# A minibinder for the curli assembly protein CsgC

The target was the curli assembly protein CsgC from Aurantimonadaceae.

Target sequence: MRAAGRHSALLAAGIMLVTGGASRAAEPGAIAAIVVEPTDDGVRMTGRAVALSVLSVDAKMTIERSGSGGRTSTSQGGRFTLEKGESADVATVGLSMAAGDALSVELVLSVDGRTIARSVVETAP

Starting binder: MSRPRRAVVRADRGQRVRIVIEFEVNGFRITQTSEMDVPPGTEVVFFDPDDDDDDPLAIFRLPDGLEIVFYRRADGSVVVAELYRPEAA

The predicted pose of the binder on its target:
Amino acid sequence: MRAAGRHSALLAAGIMLVTGGASRAAEPGAIAAIVVEPTDDGVRMTGRAVALSVLSVDAKMTIERSGSGGRTSTSQGGRFTLEKGESADVATVGLSMAAGDALSVELVLSVDGRTIARSVVETAP
Amino acid sequence: MSRPRRAVVRADRGQRVRIVIEFEVNGFRITQTSEMDVPPGTEVVFFDPDDDDDDPLAIFRLPDGLEIVFYRRADGSVVVAELYRPEAA
Repeated sequence: MRAAGRHSALLAAGIMLVTGGASRAAEPGAIAAIVVEPTDDGVRMTGRAVALSVLSVDAKMTIERSGSGGRTSTSQGGRFTLEKGESADVATVGLSMAAGDALSVELVLSVDGRTIARSVVETAP
Repeated sequence: MSRPRRAVVRADRGQRVRIVIEFEVNGFRITQTSEMDVPPGTEVVFFDPDDDDDDPLAIFRLPDGLEIVFYRRADGSVVVAELYRPEAA
């Protein structure tokens, strides 16, 4: 029994010769999100990975801060094995209003060296 | 003044989706740009940023019924949470 009437002709025709439907092997997928929370004197940002499929993801969160105290850039990261719908918090960074600092945060998620998700947060001074 | 209240983007094939969300937290104007690979059939719904409603900021609806939601809490924080999963079958 073969599958007919699948989604796009490109996917169904090319791939589904293998099984009773289009190739359902999901590409590894994840969402890179930066959660932004108010604090007493500014904001706190947390890099979060949310799995759209079972995967092991390499996460790298790069934080760039600039202001009156100078410019800094740091990176934090790790490898996370996640079930579908599971999330992990990669790193947290804060920004103070009183210091007038600008903050740029980038979270990159990759599998086997291939970037599968990215989120960048930028604040205006 | 008036912005699109709701927009739906549908990924007819596996593809990379780019989302830009602008919001304000504790006086900071913030732009979050997110890119991700989504499976075919994924629907991305954008909502009105008007705060007089409990609407989320965006919803990713996967073809198996899983929803991943960007929403704003009452304290102004922006979070990503799972709000719906497919029924056990």

All structures and binding effects described here were predicted by computation, and none was measured.

## The hairpin turn and the interface margins

The first variant was N26→G/F28→G/E35→L. Binder N26 had hydrogen-bonded to the backbone of target T39 and G42, F28 had packed against target G42, V43, L95 and M97, and E35 had paired backbones with target R118. The variant underperformed the parent sequence in silico and was dropped. L35 kept the pairing, but neither glycine held a steady contact, so stripping the turn of its side chains probably removed an anchor.

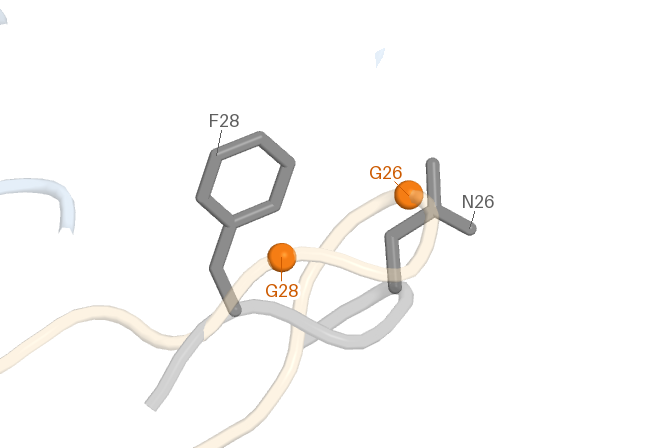
F28→G and N26→G, with old side chains gray, new residues orange and no target residue (blue in other close-ups) near enough to draw. Here and below, any dashes link polar atoms that lie close in one sampled model; the text counts only contacts that most of the models share.

In P40→G/L62→T, binder P40 had made no lasting contact, while L62 had rested on target L52. Computed performance was unchanged, and the parent stayed. T62 only grazed L52, suggesting that this hydrophobic contact was dispensable.

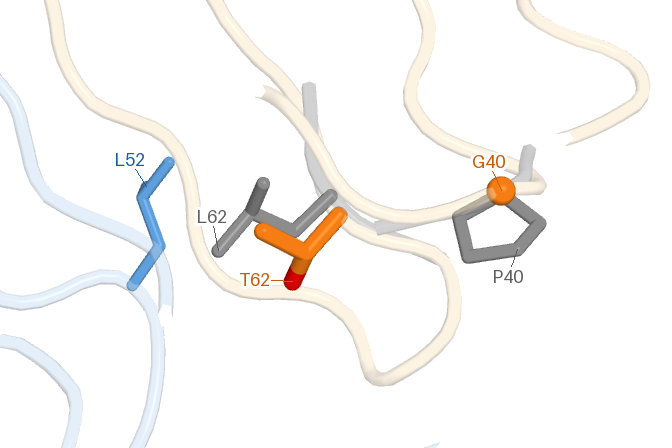
L62→T and P40→G, with target L52.

R16→Y/F28→L/V80→F altered the binder's R16 hydrogen bond to the backbone of target T115, its F28 packing and its V80 contact with target A33. This variant matched the parent in silico and was not kept. Y16 lost the bond, F80 still met A33, and L28 retained V43 and M97. A smaller hydrophobic residue apparently sufficed at position 28.

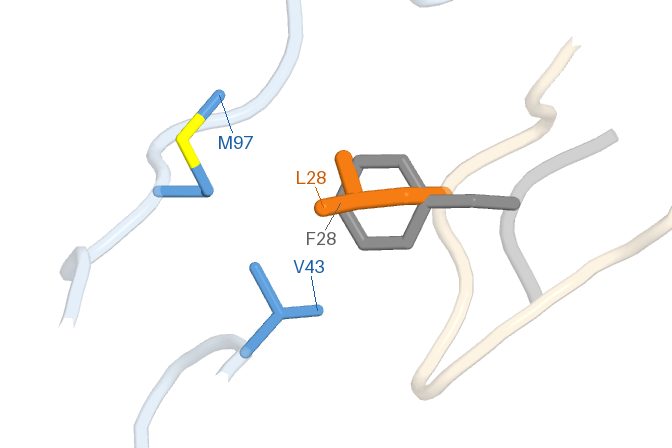
F28→L, with target V43 and M97.

R16→D/F28→L/D37→A revisited two of those sites and added binder D37, whose backbone had paired with target I116. Again the prediction was level and the parent stayed. D16 formed a backbone bond with target G20, L28 touched target V43 and T123, and A37 scarcely reached I116. Position 16 seemed not to need a positive charge.

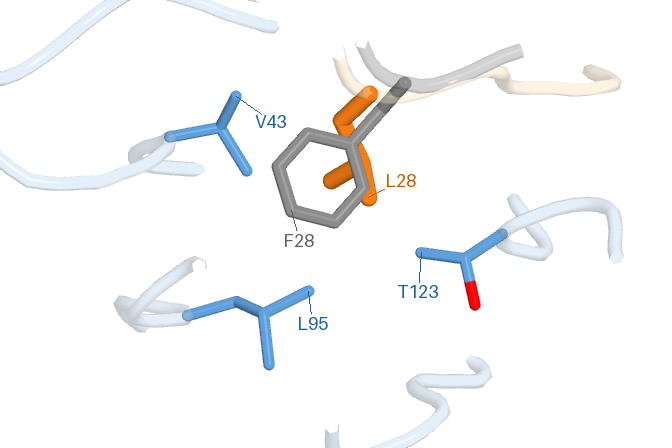
F28→L, with target V43, L95 and T123.

Before D64→N/F70→Y/R73→Q, binder D64 had formed a salt bridge with target K84, F70 had covered target I31 and A33, and R73 had brushed target E37. The variant tied with the parent in silico and was set aside. The bridge disappeared, Y70 kept only I31, and Q73 had no stable partner. The salt bridge probably contributed little, as is common where water competes for charges.

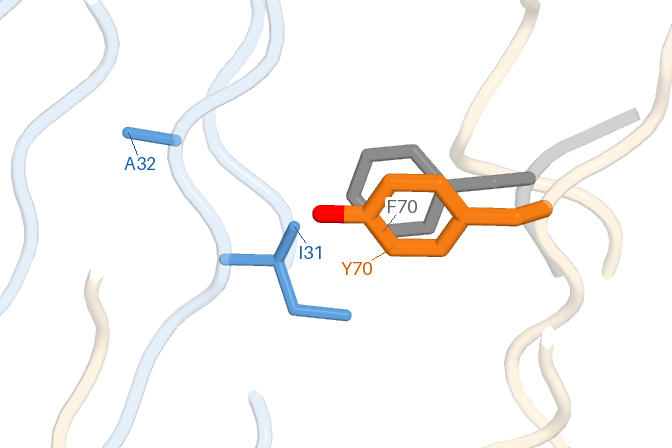
F70→Y, with target I31 and A32.

## The paired strand and its neighbors

F28→W/Q32→R/D37→E included binder Q32, which had packed on target I34 and V121 and hydrogen-bonded to target S119 and the I34 backbone. F28 and D37 had made the contacts described above. This combination underperformed in silico and was discarded. W28 spread over a broad patch and E37 formed a salt bridge with target R114, but R32 lost the S119 bond and I34 packing. Binder F60, L66 and I68 also lost contacts, so the larger side chains may have unsettled the overall fit.

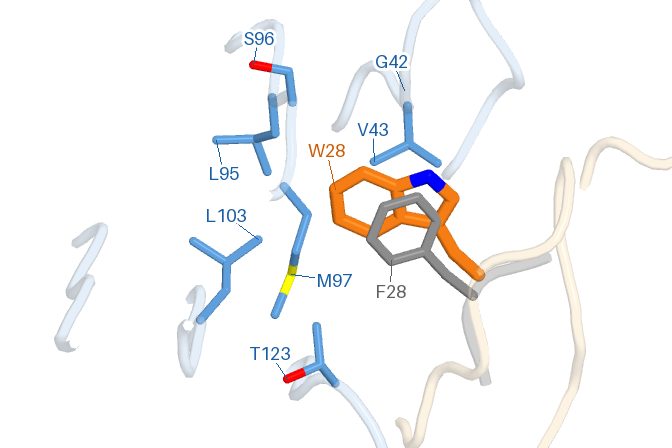
F28→W, with target residues including V43, S96, M97 and T123.

F28→H/S77→T changed the same binder phenylalanine along with S77, which had lain against target E37. No real difference was predicted, so the parent remained. T77 preserved its contact, while H28 touched only target M97. Much of the F28 packing thus appeared expendable.

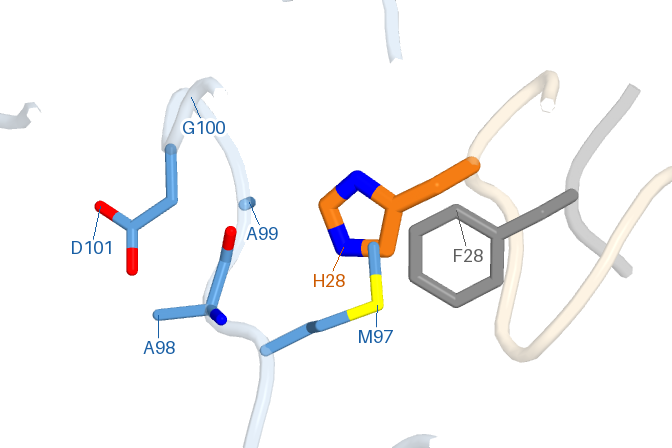
F28→H, with target M97 through D101.

In N26→Y/L62→K/I68→L, binder N26 had bonded to the target's T39–G42 loop, L62 had touched target L52, and I68 had covered target I31 and V50. The variant underperformed by a wide margin in silico and was dropped. Y26 traded the asparagine's bonds for one to the backbone of target D40, K62 bonded to the L52 backbone, and L68 lost V50. Binder V25 and F28 both left target V43. As with glycine, losing the compact amide at 26 may have displaced the turn, although the other changes could share the blame.

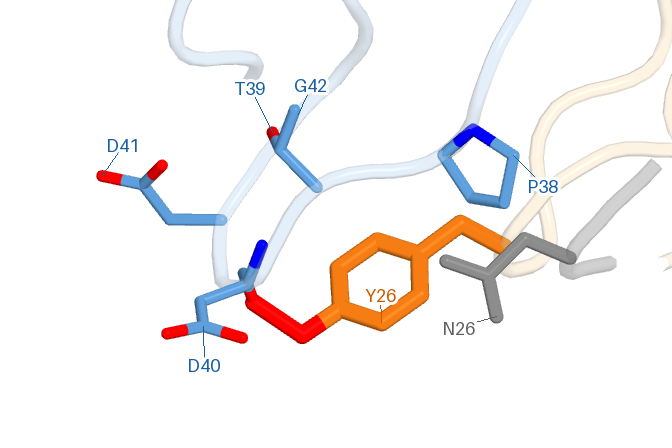
N26→Y, with target P38 through G42.

F23→Y/R29→N/D64→E involved binder residues that had, respectively, packed on target V36, paired backbones with target A124 and bridged to target K84. It ran even with the parent in silico and was not adopted. Each interaction survived, plausibly because the ring, the backbone and the negative charge were all preserved.

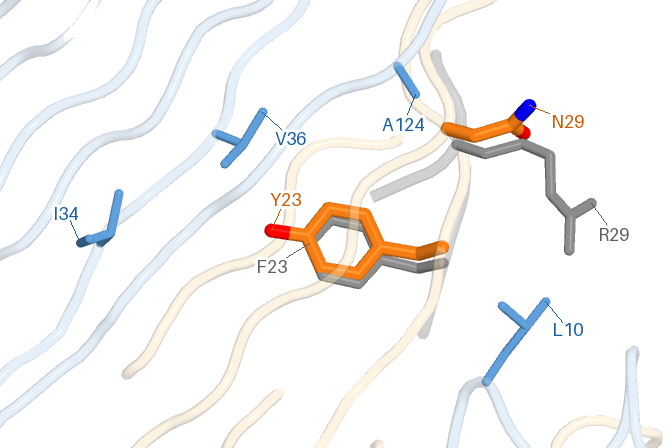
F23→Y and R29→N, with target L10, I34, V36 and A124.

I30→F/V78→L changed two binder residues at target V36: I30 had packed against it, and V78 had bonded to its backbone. The variant outperformed the parent sequence in silico and replaced it. L78 kept the backbone bond, while F30 reached target V43, M45, M97, V121 and T123. Binder F28 moved off V43 and L95 toward target A98. The new ring probably filled a largely hydrophobic pocket that isoleucine had left open, though it was never tested without L78.

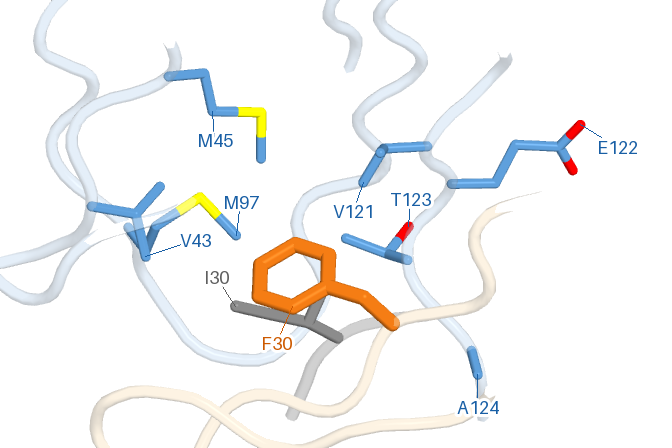
I30→F, with target residues including V43, M45, M97, V121 and T123.

## The strand's end and the nearby loops

In G14→S/E24→N/E35→Y, binder G14 had skimmed target T19 and S23, E24 had lacked a steady partner, and E35 had paired with target R118. In silico, the variant underperformed the new parent and was set aside. S14 and N24 made little or no contact. Y35 kept its pairing, but binder M36 lost target A117 and D37 lost its bond to target I116. Both replacements of E35 had now accompanied declines, perhaps because a negative charge suited the neighborhood of R118.

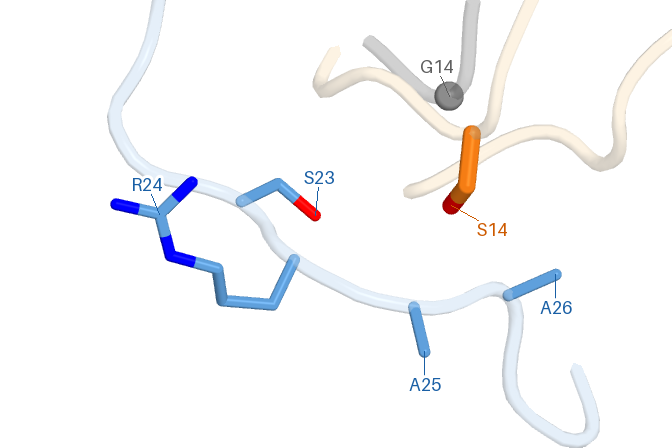
G14→S, with target S23 through A26.

R16→N/F28→M/D51→G replaced binder R16, still bonded to target T115, F28, now on target M97 and A98, and D51, which had no stable contact. The computed result was equivalent, leaving the parent in place. N16 only brushed target V18 through G20, M28 kept M97, and G51 stayed free. Positions 16 and 28 again looked tolerant.

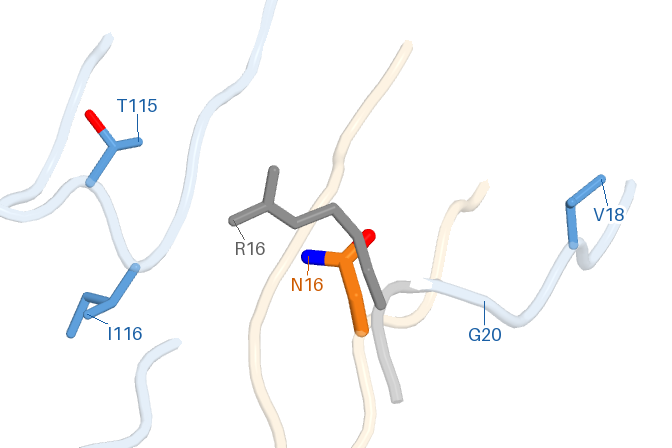
R16→N, with target V18, G20, T115 and I116.

With R16→P/M36→H/R72→K, the binder residues replaced had bonded to target T115, packed on target I31 and A117, and touched target A9, respectively. This variant outperformed in silico and became the parent sequence. P16 and K72 held no steady contacts. H36, however, packed on target I31 and A32 and hydrogen-bonded to the A32 backbone, while binder D37 gained a backbone bond with target A30. Histidine, a flat ring with polar nitrogens, was the likeliest contributor because it could both pack and satisfy a backbone group.

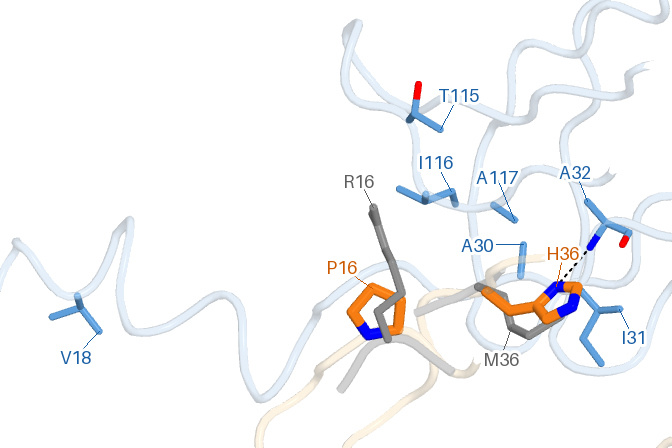
M36→H and R16→P, with target residues including A30, I31, A32 and T115.

F28→K/H36→F/D64→V altered binder F28 on target M97 and A98, the new histidine at target I31 and A32, and the D64 bridge to target K84. It heavily underperformed in silico, and the parent was retained. K28 touched target M97 and T123, and V64 hardly met K84. F36 packed on target I31 and A117 without bonding to A32, and binder D37 lost its backbone bonds to target A30 and I116. The strand's end had apparently loosened, though the charge changes at 28 and 64 may have added to the cost.

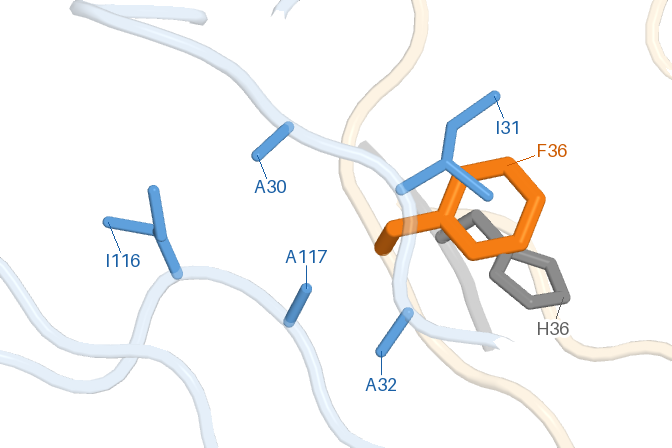
H36→F, with target A30, I31, A32, I116 and A117.

R29→P/H36→F combined the same histidine change with one at binder R29, which had bonded to the backbone of target A124 and P125. The variant underperformed in silico and was discarded. P29 kept the A124 bond but not the one to P125. F36 again lacked the A32 bond, and binder D37 again lost its backbone partners. The repetition suggested that position 36 needed the histidine's polarity as well as a ring.

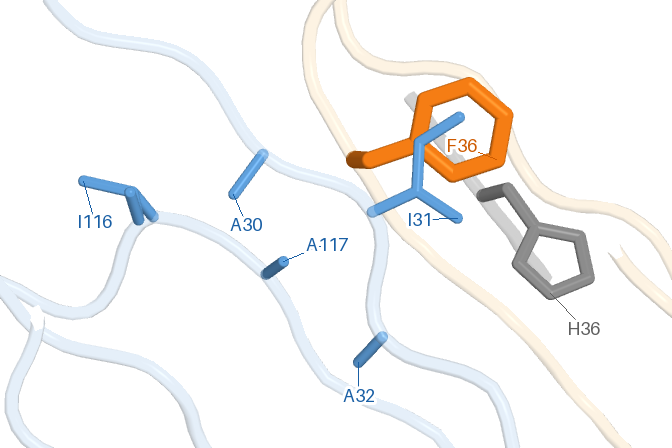
H36→F, with target A30 through A32, I116 and A117.

In G14→S/D37→N/S77→A, binder G14 had by now no steady contact, D37 had paired with target A30 and I116, and S77 had rested on target E37. The variant outperformed the parent in silico and was carried forward. S14 touched target E27, A77 stayed on E37, and N37 added a hydrogen bond to the backbone of target P28. Unlike a carboxylate, an amide can donate to a backbone carbonyl, which may explain the gain. S14 had also appeared in an underperforming variant, so its role was unclear.

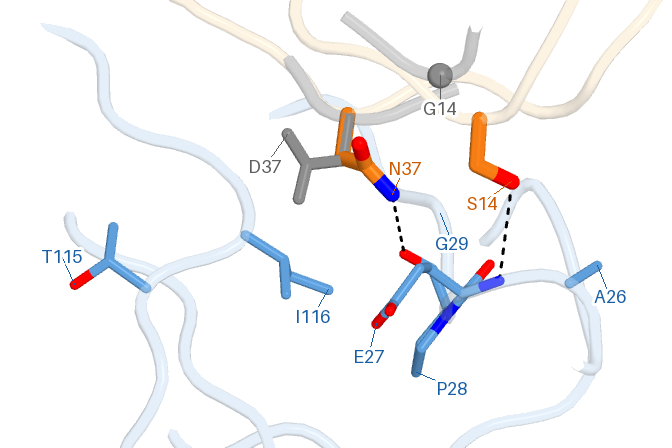
D37→N and G14→S, with target A26 through G29, T115 and I116.

Before V25→P/R29→P/L66→T, binder V25 had packed on target V36, E37, P38 and V43, R29 had paired with target A124, and L66 had covered target K84 and G85. The combination underperformed in silico and was not kept. P25 retained only P38 and V43, P29 still paired with A124, and T66 lost contact. Reduced packing was a plausible cause, as was proline's poor fit in strands.

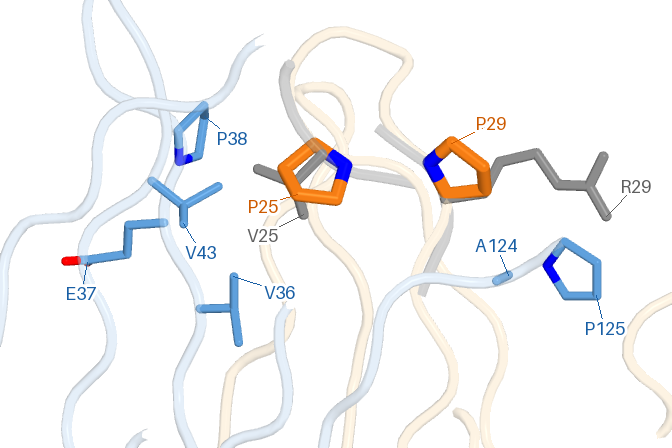
V25→P and R29→P, with target V36 through P38, V43, A124 and P125.

## The interface as a whole

The best design combined G14→S/R16→P/I30→F/M36→H/D37→N/R72→K/S77→A/V78→L. It far outperformed the starting binder in silico, and its interface was modelled with confidence.

Final binder: MSRPRRAVVRADRSQPVRIVIEFEVNGFRFTQTSEHNVPPGTEVVFFDPDDDDDDPLAIFRLPDGLEIVFYKRADGALVVAELYRPEAA

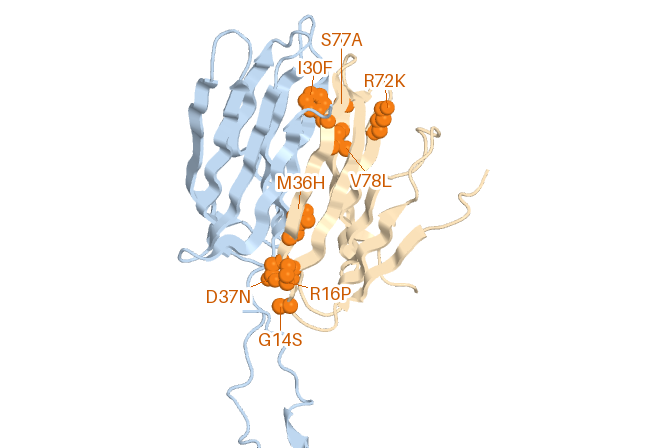
The final complex, with the target pale blue, the binder pale orange and the changed side chains as orange spheres.

The predictions favored a binder whose residues 29–37 paired backbones with target I116–A124, with residue 78 pairing at target V36. Along the main strand they favored an aromatic ring at binder position 30 for the pocket around target V43, M45 and V121, glutamine at 32, histidine at 36 for the target A32 backbone, and an amide at 37 for target P28. They also favored keeping binder N26 and E35, and hydrophobic packing from V25, L66 and I68. Binder positions 16 and 28 and the salt bridge from 64 allowed more freedom.

The predictions disfavored combinations containing glycine or tyrosine at binder position 26, leucine or tyrosine at 35, phenylalanine at 36, or proline at strand positions 25 and 29. Because every variant carried several changes, these preferences remained inferences rather than isolated effects.